# A minibinder on the surface of a TlpA family reductase

The surface this binder covers is made largely of loops, bordered by short stretches of helix. It presents a tryptophan, a cysteine and a proline, a run of accessible backbone between a leucine and a methionine, and several lysines. It belongs to a TlpA family protein disulfide reductase from Gammaproteobacteria.

Target sequence: MLKRLTSLMIVLTCLSASCFASDDTKPLQEFADFKAQHKGKVIYLDFWASWCTPCRKSFPWMNDMQAKYQQAGLVVVSVNLDSKRDNAIAFLQQTPADFHILYDEKGLLAKQFKLKGMPSSYLFNREGELVSAHTGFNGTKKVLYEQEITQQLAQ

The binder has 69 residues and meets the target mainly through the first of its three helices.

Starting sequence: NDEDDDEEFRIQLMASSMFDDIEERGGKDAEEIRRLYEEFLRAVDGGNSEKARALFIKMRSVYLEIVND

This is the structural model for those sequences.
Amino acid sequence: MLKRLTSLMIVLTCLSASCFASDDTKPLQEFADFKAQHKGKVIYLDFWASWCTPCRKSFPWMNDMQAKYQQAGLVVVSVNLDSKRDNAIAFLQQTPADFHILYDEKGLLAKQFKLKGMPSSYLFNREGELVSAHTGFNGTKKVLYEQEITQQLAQ
Amino acid sequence: NDEDDDEEFRIQLMASSMFDDIEERGGKDAEEIRRLYEEFLRAVDGGNSEKARALFIKMRSVYLEIVND
């Protein structure tokens, strides 16, 4: 008859304050964590909102970029700027994203990047350095953007 | 205040997205939207928030007529 209960299995949950970051700084910390998680990958960062018609046009292309270059080391991430998250959710139901979404409902991350317009995109090399920034999206610009992605992936 | 600054930041991004959409479409209506957008940017740069908001409202009205035509 074996009673091997070290019955005091205390599931020691993480008690660090970092597990429960403040809502005011959450998108800044989430992006920093995203970059750290994907160190060594090329990161394509997009900013969008449900009221941005040309932003909707970029989503199929970003899905294609993520699928096409994932094994080469591309990660696509998009930051939503809707102040009401329900608008972003409705948009995503009609326009699916196969890439990571961050929510920046107070625009703190957008202000840190000093956005001048929409859509906006930023390319980070494998060292996490910003190497390209663009405003706008169209058939000509997406060719340039993919060329820049492949140049960084070849590093 | 912070809420007014946040609203102005958002209407700048909204105006930019309308301009980007119309520039891709081209045509004579792009000239009107470009003129309004340039006036809007001058109002923002000049710190005239009331004028910038009025220009945004006008620009959005013109934009909706174009895309719904």

All structures and binding effects here are computed predictions, not experimental findings. Each mutant carries replacements in the binder and is compared with its parent, the best design so far, called the incumbent.

## The first helix and the loops it faces

Binder Arg10 only grazes target Trp51 and Ser83, while Ser17 rests on target Cys52 and Met118. What is the binding verdict on arginine 10 to tryptophan with serine 17 to alanine? Favorable: binding is predicted to be stronger, and this mutant becomes the incumbent.

Trp10 lies against target Leu81 and Gly107, and Ala17 keeps the contact with Cys52. The indole probably covers more nonpolar surface, and a methyl group may suit the cysteine's surroundings better than a hydroxyl, but their contributions cannot be separated.

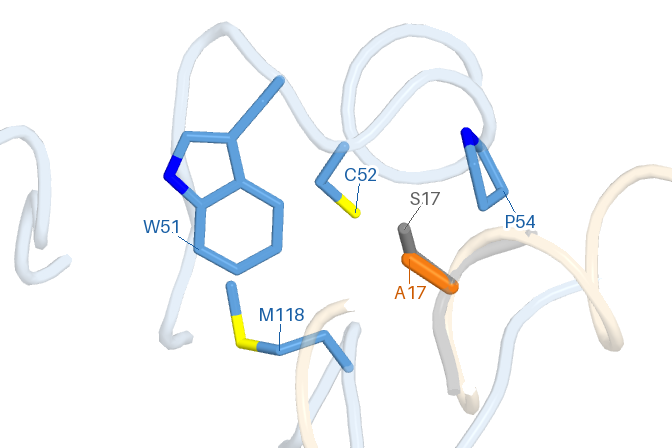
Serine 17 to alanine, with the old side chain gray, the new one orange, and target Trp51, Cys52, Pro54 and Met118 blue. Each close-up shows one of several predicted models, with close polar atoms joined by dashes; only those that persist from model to model count as bonds in the text.

Binder Gln12 brushes target Lys116, and Asp20 sits on target Pro54 while hydrogen bonding to the Phe137 backbone. How do glutamine 12 to arginine and aspartate 20 to glutamine change affinity? They are predicted to leave it about unchanged, so the incumbent stays.

Gln20 keeps Pro54 and bonds to the backbone of target Met118 instead. Arg12 lies against Lys116, where like charges may cancel any benefit of closer contact.

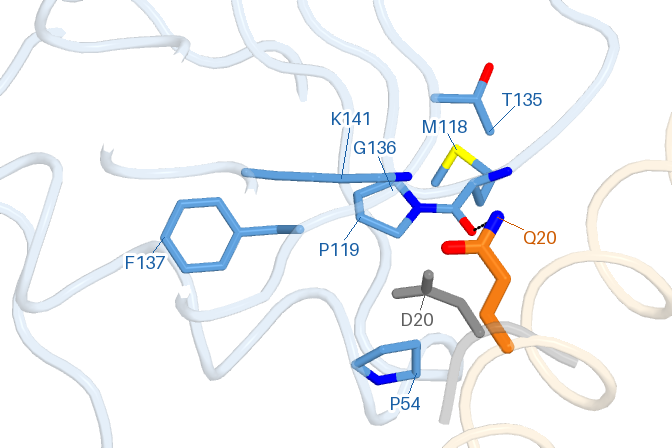
Aspartate 20 to glutamine, near target Pro54, Met118 and Phe137.

Besides Gln12 at the edge of target Lys116, the binder has Met14 on target Trp51, and Phe40 without a lasting target contact. Does a mutant with glutamine 12 to threonine, methionine 14 to lysine and phenylalanine 40 to valine lose affinity? No, it gains predicted affinity, and all three replacements pass into the new incumbent.

Thr12 settles against Lys116, Lys14 stays on Trp51, and binder Trp10 now reaches Trp51 too. Compact, uncharged threonine may fit well beside a lysine, and lysine's long chain can lie along an aromatic ring, though no single replacement can be credited.

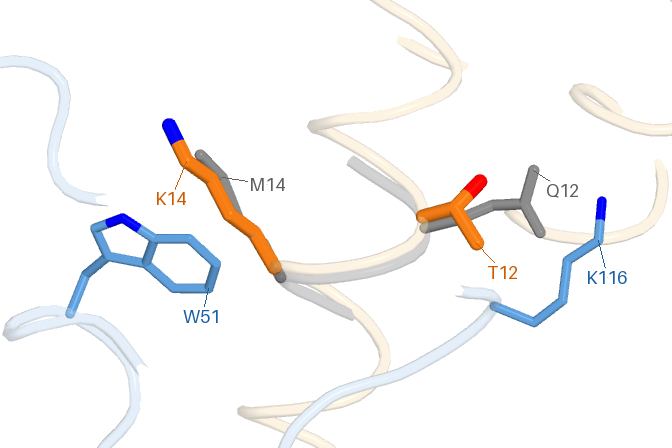
Methionine 14 to lysine and glutamine 12 to threonine, with target Trp51 and Lys116.

Binder Leu13 nestles into the target loop from Leu115 to Met118, and Lys14 lies on target Trp51. Glu24 forms a salt bridge with target Lys57 and touches Asn138. Does the binder hold on more tightly with leucine 13 to isoleucine, lysine 14 to leucine and glutamate 24 to tyrosine? Seemingly not; its modelled grip loosens greatly.

Leu14 keeps Trp51, but Ile13 reaches only Leu115 and Met118, and Tyr24 meets Lys57 and Asn138 without a salt bridge. Binder Trp10, Ala17 and Tyr63 lose target Trp51, Cys52 and Thr53, respectively. Altered branching and the missing charge may together unseat the helix.

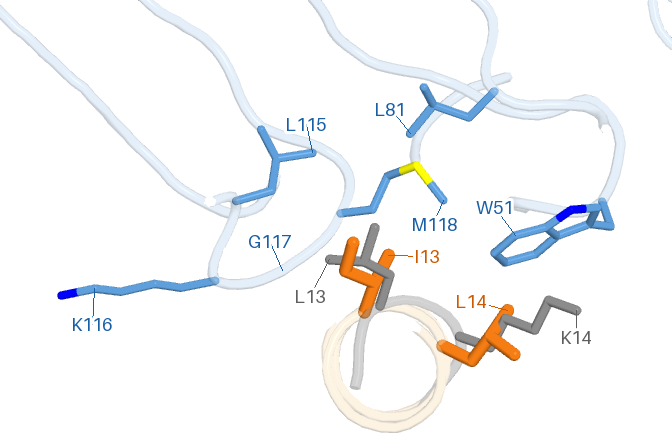
Leucine 13 to isoleucine and lysine 14 to leucine, with target Trp51, Leu81 and Leu115 through Met118.

Binder Trp10 spans target Trp51, Leu81 and Gly107, while Asp20 rests on target Pro54. Would binding be better or worse after tryptophan 10 to arginine and aspartate 20 to glutamine? Worse, according to the prediction.

Gln20 retains Pro54, but Arg10 merely skims target Lys106, and binder Leu13 loses target Lys116. Since Gln20 is tolerated in an earlier mutant, losing the indole is the likelier cause.

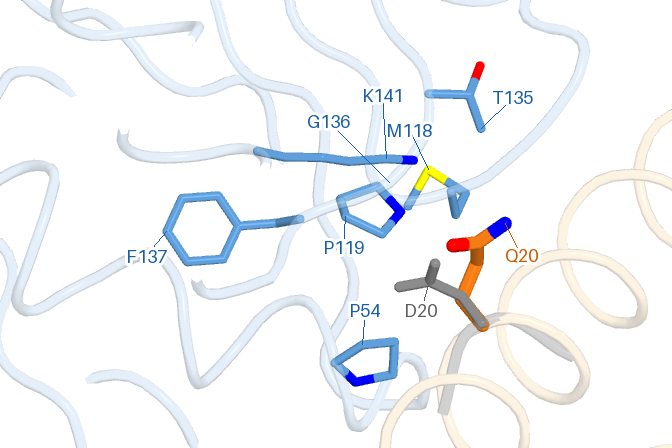
Aspartate 20 to glutamine, beside target Pro54, Met118 and Pro119.

Binder Ala17 touches target Cys52, and Glu24 engages target Lys57 and Asn138. Is a mutant with alanine 17 to methionine and glutamate 24 to alanine worse at binding than the incumbent? Yes, it is predicted to be far worse.

No reliable bound arrangement emerges, so its contacts are unknown. Methionine may be too long for the space by the cysteine, and alanine cannot supply a salt bridge.

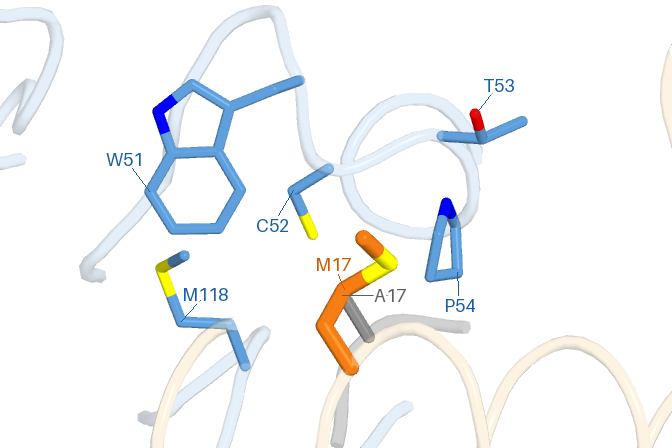
Alanine 17 to methionine, with target Trp51 through Pro54 and Met118.

## Around the target's Pro54

Binder Asp20 lies on target Pro54, whereas Lys58, in the third helix, has no regular target partner. What is the verdict on aspartate 20 to asparagine with lysine 58 to glutamine? Indifferent: computed binding shows no real change, and neither replacement is kept.

Asn20 exchanges the proline contact for a hydrogen bond to the backbone of target Met118, plausibly an even trade.

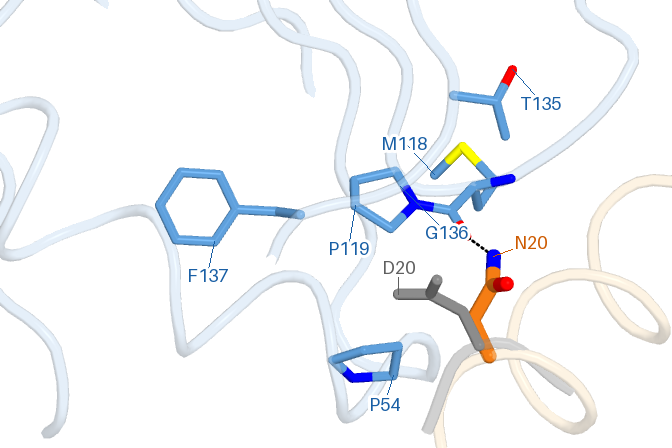
Aspartate 20 to asparagine, near target Pro54, Met118 and Phe137.

Binder Phe19 makes no lasting target contact, although its neighbor Asp20 touches target Pro54. How do phenylalanine 19 to tyrosine and aspartate 20 to asparagine change affinity? They probably leave it unchanged, by the prediction, and the incumbent remains.

Tyr19 finds no partner, and Asn20 again bonds to the target's Met118 backbone. Binder Tyr63 loses its hydrogen bond to target Thr53, which suggests that this bond is dispensable.

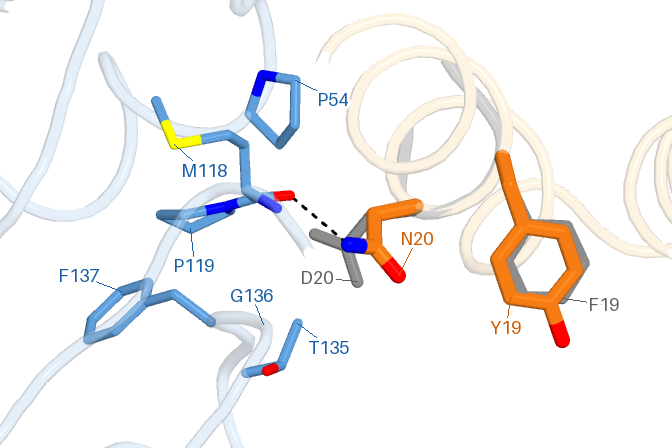
Aspartate 20 to asparagine and phenylalanine 19 to tyrosine, with target Pro54, Met118 and Phe137.

Binder Lys14 lies along target Trp51, while Asp21 touches target Thr53 and Pro54 and pairs with Lys57. Does a mutant with lysine 14 to glutamine and aspartate 21 to histidine lose affinity? Yes, predicted affinity is lost.

Gln14 keeps Trp51, and His21 keeps Thr53 and Pro54, but the salt bridge disappears and binder Thr12 leaves target Lys116. Removing an acid beside Lys57 is a plausible cause, though position 14 may contribute.

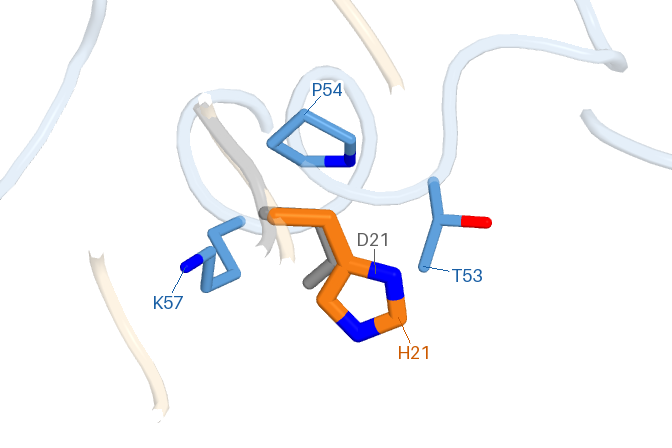
Aspartate 21 to histidine, with target Thr53, Pro54 and Lys57.

Unlike Asp20 on target Pro54, binder Gly47 in a loop and Ile57 in the third helix have no settled target contacts. Do aspartate 20 to asparagine, glycine 47 to lysine and isoleucine 57 to alanine tighten the hold? Seemingly not; the modelled grip stays similar, and none is adopted.

Asn20 once more trades the proline for the target's Met118 backbone. Lys47 and Ala57 stay out of the interface, which probably explains their tolerance.

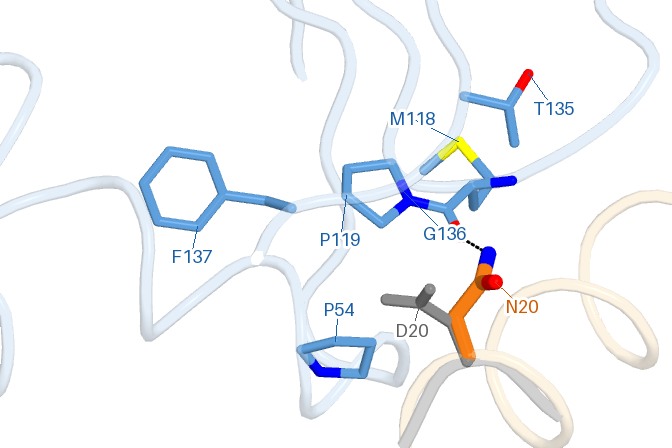
Aspartate 20 to asparagine, beside target Pro54, Met118 and Gly136.

## The target's Ala110 to Met118 stretch and the binder's outer positions

Binder Phe9 covers target Ala110, Lys111 and Leu115, Leu13 fits the adjoining loop, and Tyr63 hydrogen bonds to target Thr53. Would binding be better or worse after phenylalanine 9 to tyrosine, leucine 13 to phenylalanine and tyrosine 63 to phenylalanine? Far worse, the prediction indicates.

The mutant cannot be placed on the target with confidence. A hydroxyl at 9 or a ring at 13 may disrupt a close nonpolar fit. Phe63 cannot form the bond to Thr53, but an earlier mutant tolerates that loss.

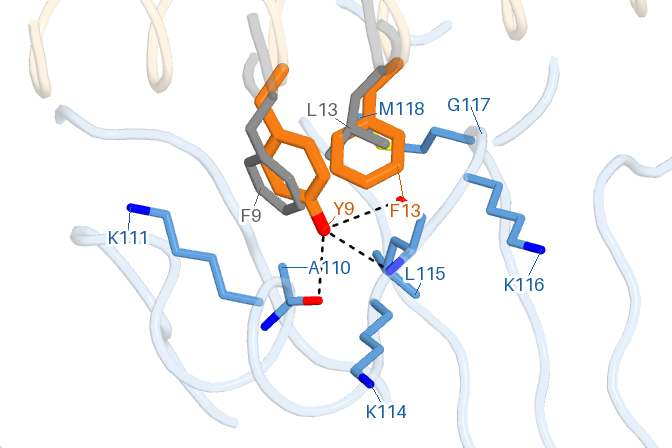
Phenylalanine 9 to tyrosine and leucine 13 to phenylalanine, with target Ala110, Lys111, Leu115 and Met118.

Binder Arg34 and Asn68, in the second and third helices, lack steady target partners, while Asp20 has target Pro54. Is a mutant with aspartate 20 to asparagine, arginine 34 to leucine and asparagine 68 to serine worse than the incumbent? No, their predicted binding is comparable, and the incumbent stands.

Asn20 makes its familiar bond to the backbone of target Met118, apparently for no net gain. Leu34 and Ser68 add no contact.

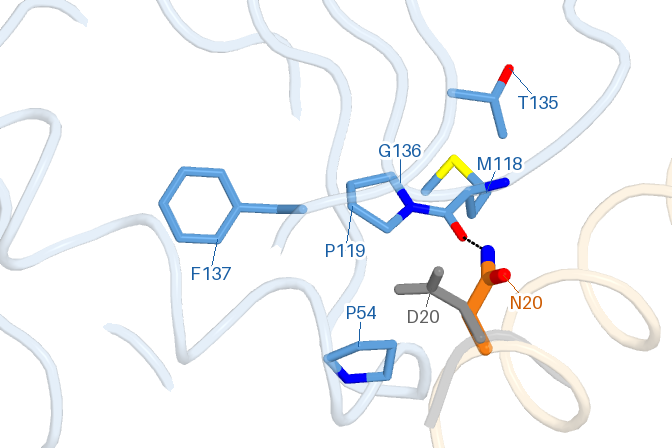
Aspartate 20 to asparagine, with target Pro54, Met118 and Thr135.

Binder Leu13 sits against target Leu115 through Met118, and Asp21 against target Thr53, Pro54 and Lys57. What is the verdict on leucine 13 to arginine with aspartate 21 to tryptophan? Unfavorable: much weaker binding is expected.

Without a trustworthy structure, the reason must be inferred from chemistry. Arginine brings charge to a largely nonpolar seat, and tryptophan puts bulk where an acid pairs with lysine.

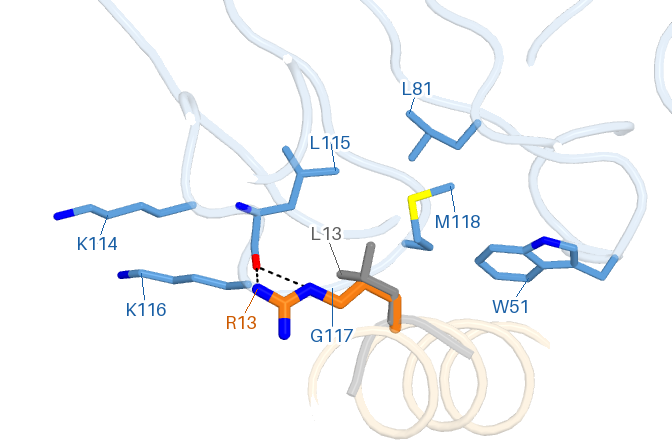
Leucine 13 to arginine, among target Trp51, Leu81, Leu115 and Met118.

Binder Asp6 forms a salt bridge with target Lys111, and Ser16 touches target Gly117 while hydrogen bonding to the Met118 backbone. How do aspartate 6 to phenylalanine and serine 16 to phenylalanine change affinity? They are predicted to lower it.

Phe6 finds no stable contact, although binder Glu7 takes over the bridge to Lys111. Phe16 spreads across target Gly117, Met118, Thr135 and Gly136 but lacks the hydrogen bond. Broader contact may not repay the loss of a well-placed polar group.

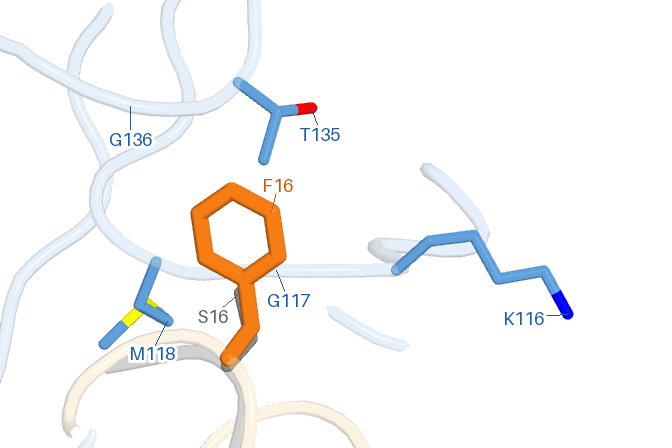
Serine 16 to phenylalanine, with target Gly117, Met118, Thr135 and Gly136.

Binder Phe9 rests on target Ala110, Lys111 and Leu115, and Ser16 meets target Gly117 and Met118. Does a mutant with phenylalanine 9 to tryptophan and serine 16 to glutamate lose affinity? Yes, the computed loss is large.

Its position on the target is uncertain. The larger ring may fit poorly, and glutamate is longer than serine and cannot ordinarily donate a hydrogen bond.

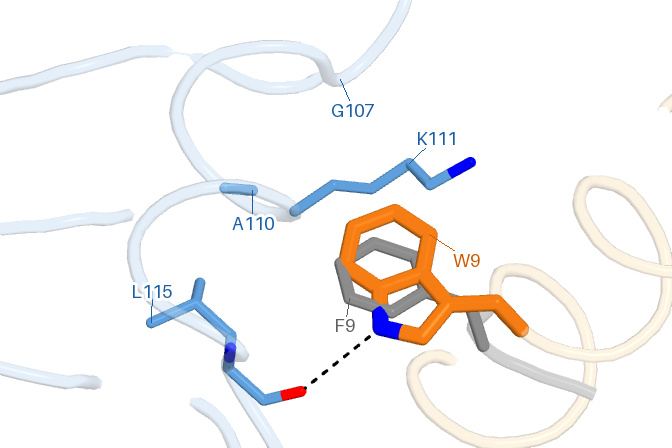
Phenylalanine 9 to tryptophan, with target Gly107, Ala110, Lys111 and Leu115.

Binder Asp29 and Asp45, in the second helix, and Glu65, in the third, make no lasting target contact. Do aspartate 29 to glycine, aspartate 45 to lysine and glutamate 65 to arginine tighten the hold? Seemingly not; the predicted grip stays similar, so the incumbent is retained.

The new residues also stay clear of the target, suggesting that charge here matters little. Binder Thr12 loses target Lys116 without evident cost.

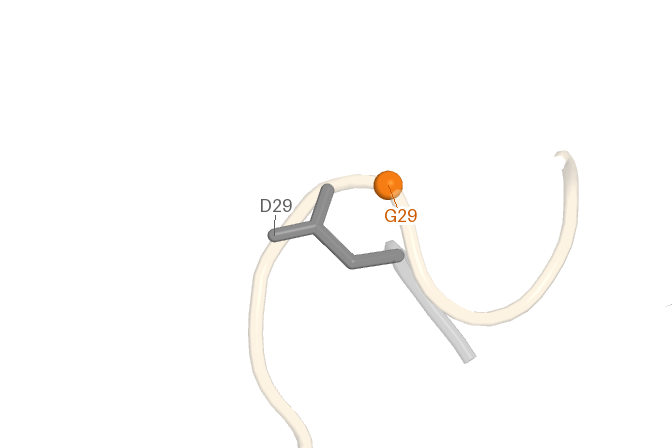
Aspartate 29 to glycine, with no target residue near enough to draw.

## The edge at the target's Lys57 and Asn138

Binder Thr12 touches target Lys116, Lys14 lies on target Trp51, and Glu24 meets target Lys57 and Asn138. Would binding be better or worse after threonine 12 to aspartate, lysine 14 to tryptophan and glutamate 24 to methionine? Much worse, as modelled.

Trp14 keeps Trp51, but Asp12 hardly reaches Lys116 despite its opposite charge. Met24 only grazes Asn138, and binder Phe9 loses target Leu115. The missing salt bridge and looser packing probably both count.

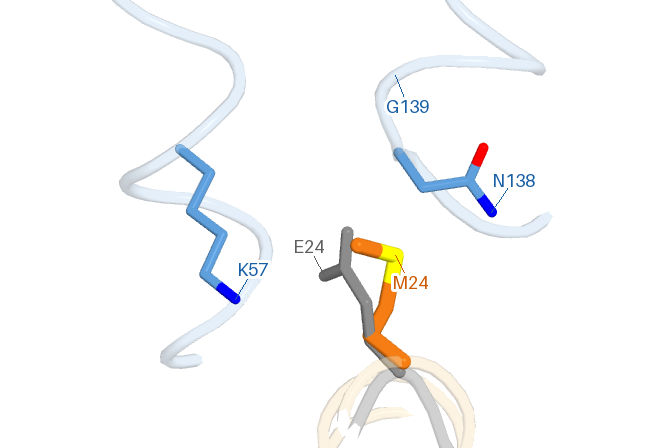
Glutamate 24 to methionine, with target Lys57, Asn138 and Gly139.

Binder Leu13 fits against target Leu115 through Met118, while Glu24 pairs with target Lys57. Is a mutant with leucine 13 to phenylalanine and glutamate 24 to leucine worse at binding than the incumbent? Yes, far worse in the prediction.

No dependable complex results. The ring may crowd the loop, and leucine cannot answer the lysine's charge, so either replacement could be responsible.

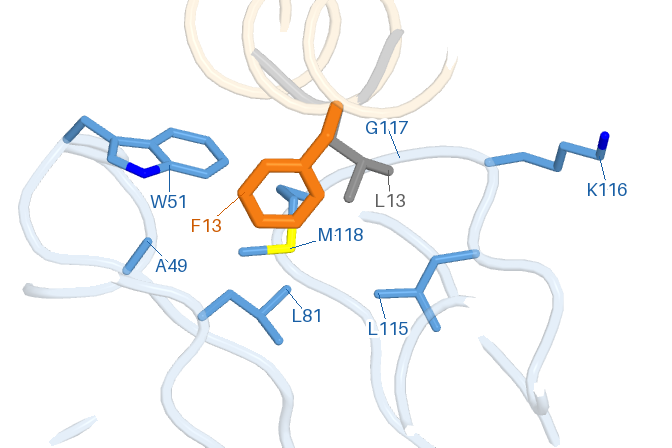
Leucine 13 to phenylalanine, overlaid on the incumbent's pose, with target Trp51, Leu81, Leu115 and Met118.

Binder Asp6 and Glu24 form salt bridges with target Lys111 and Lys57, respectively, and Phe9 covers target Ala110, Lys111 and Leu115. What is the verdict on aspartate 6 to leucine, phenylalanine 9 to histidine and glutamate 24 to glutamine? Unfavorable: predicted binding is far weaker.

Leu6 has no steady partner, His9 retains only Leu115, and binder Thr12 leaves target Lys116. Gln24 touches target Asn138 and hydrogen bonds to Lys57 and the Phe137 backbone. These bonds apparently cannot make up for the lost charge pairs and reduced ring contact.

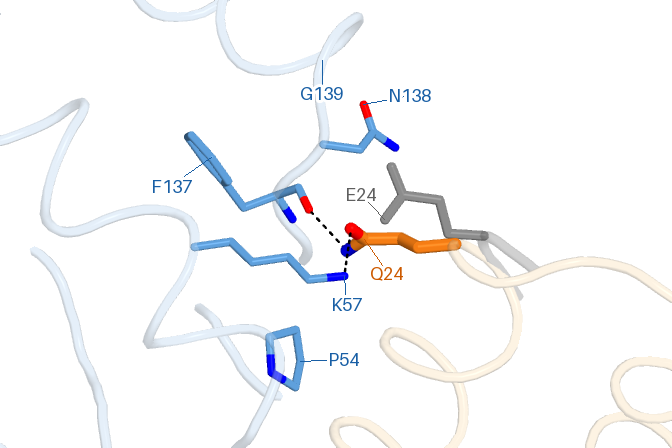
Glutamate 24 to glutamine, with target Lys57, Phe137 and Asn138.

## The whole interface

The best design overall is the third mutant, predicted to bind far better than the start, with a confidently modelled interface. It carries arginine 10 to tryptophan, glutamine 12 to threonine, methionine 14 to lysine, serine 17 to alanine and phenylalanine 40 to valine.

Final sequence: NDEDDDEEFWITLKASAMFDDIEERGGKDAEEIRRLYEEVLRAVDGGNSEKARALFIKMRSVYLEIVND

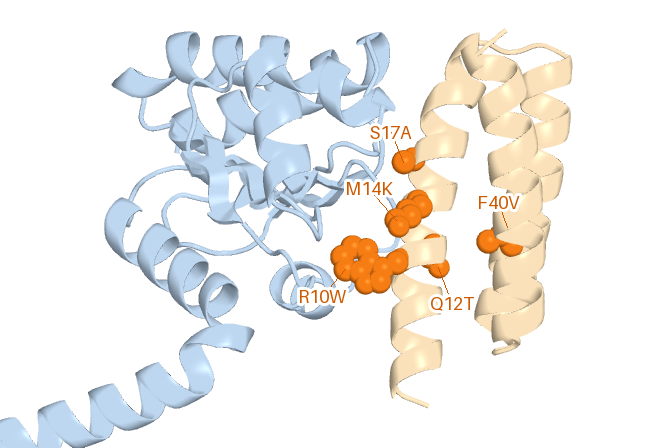
The final complex, with the target pale blue, the binder pale orange, and side chains that differ from the start as orange spheres.

Every mutant combines replacements, so preferences at single positions are inferences. The predictions favor a first helix with a nonpolar center: Phe9 on target Ala110, Lys111 and Leu115, Trp10 on target Trp51, Leu81 and Gly107, and Leu13 against target Leu115 through Met118. Binder Thr12 and Lys14 flank this center, on target Lys116 and Trp51. Small side chains are favored next along the helix, with Ser16 bonding to the target's Met118 backbone and Ala17 beside its Cys52.

They also favor acids facing the target's lysines: binder Asp21 and Glu24 at Lys57 and, less certainly, Asp6 at Lys111. Binder position 20 accepts aspartate, asparagine or glutamine, and the outer positions tested appear largely tolerant. The changes to avoid, by these predictions, are a different ring at 9, loss of the indole at 10, altered shape or charge at 13, larger side chains at 16 or 17, and removal of the negative charge at 21 or 24.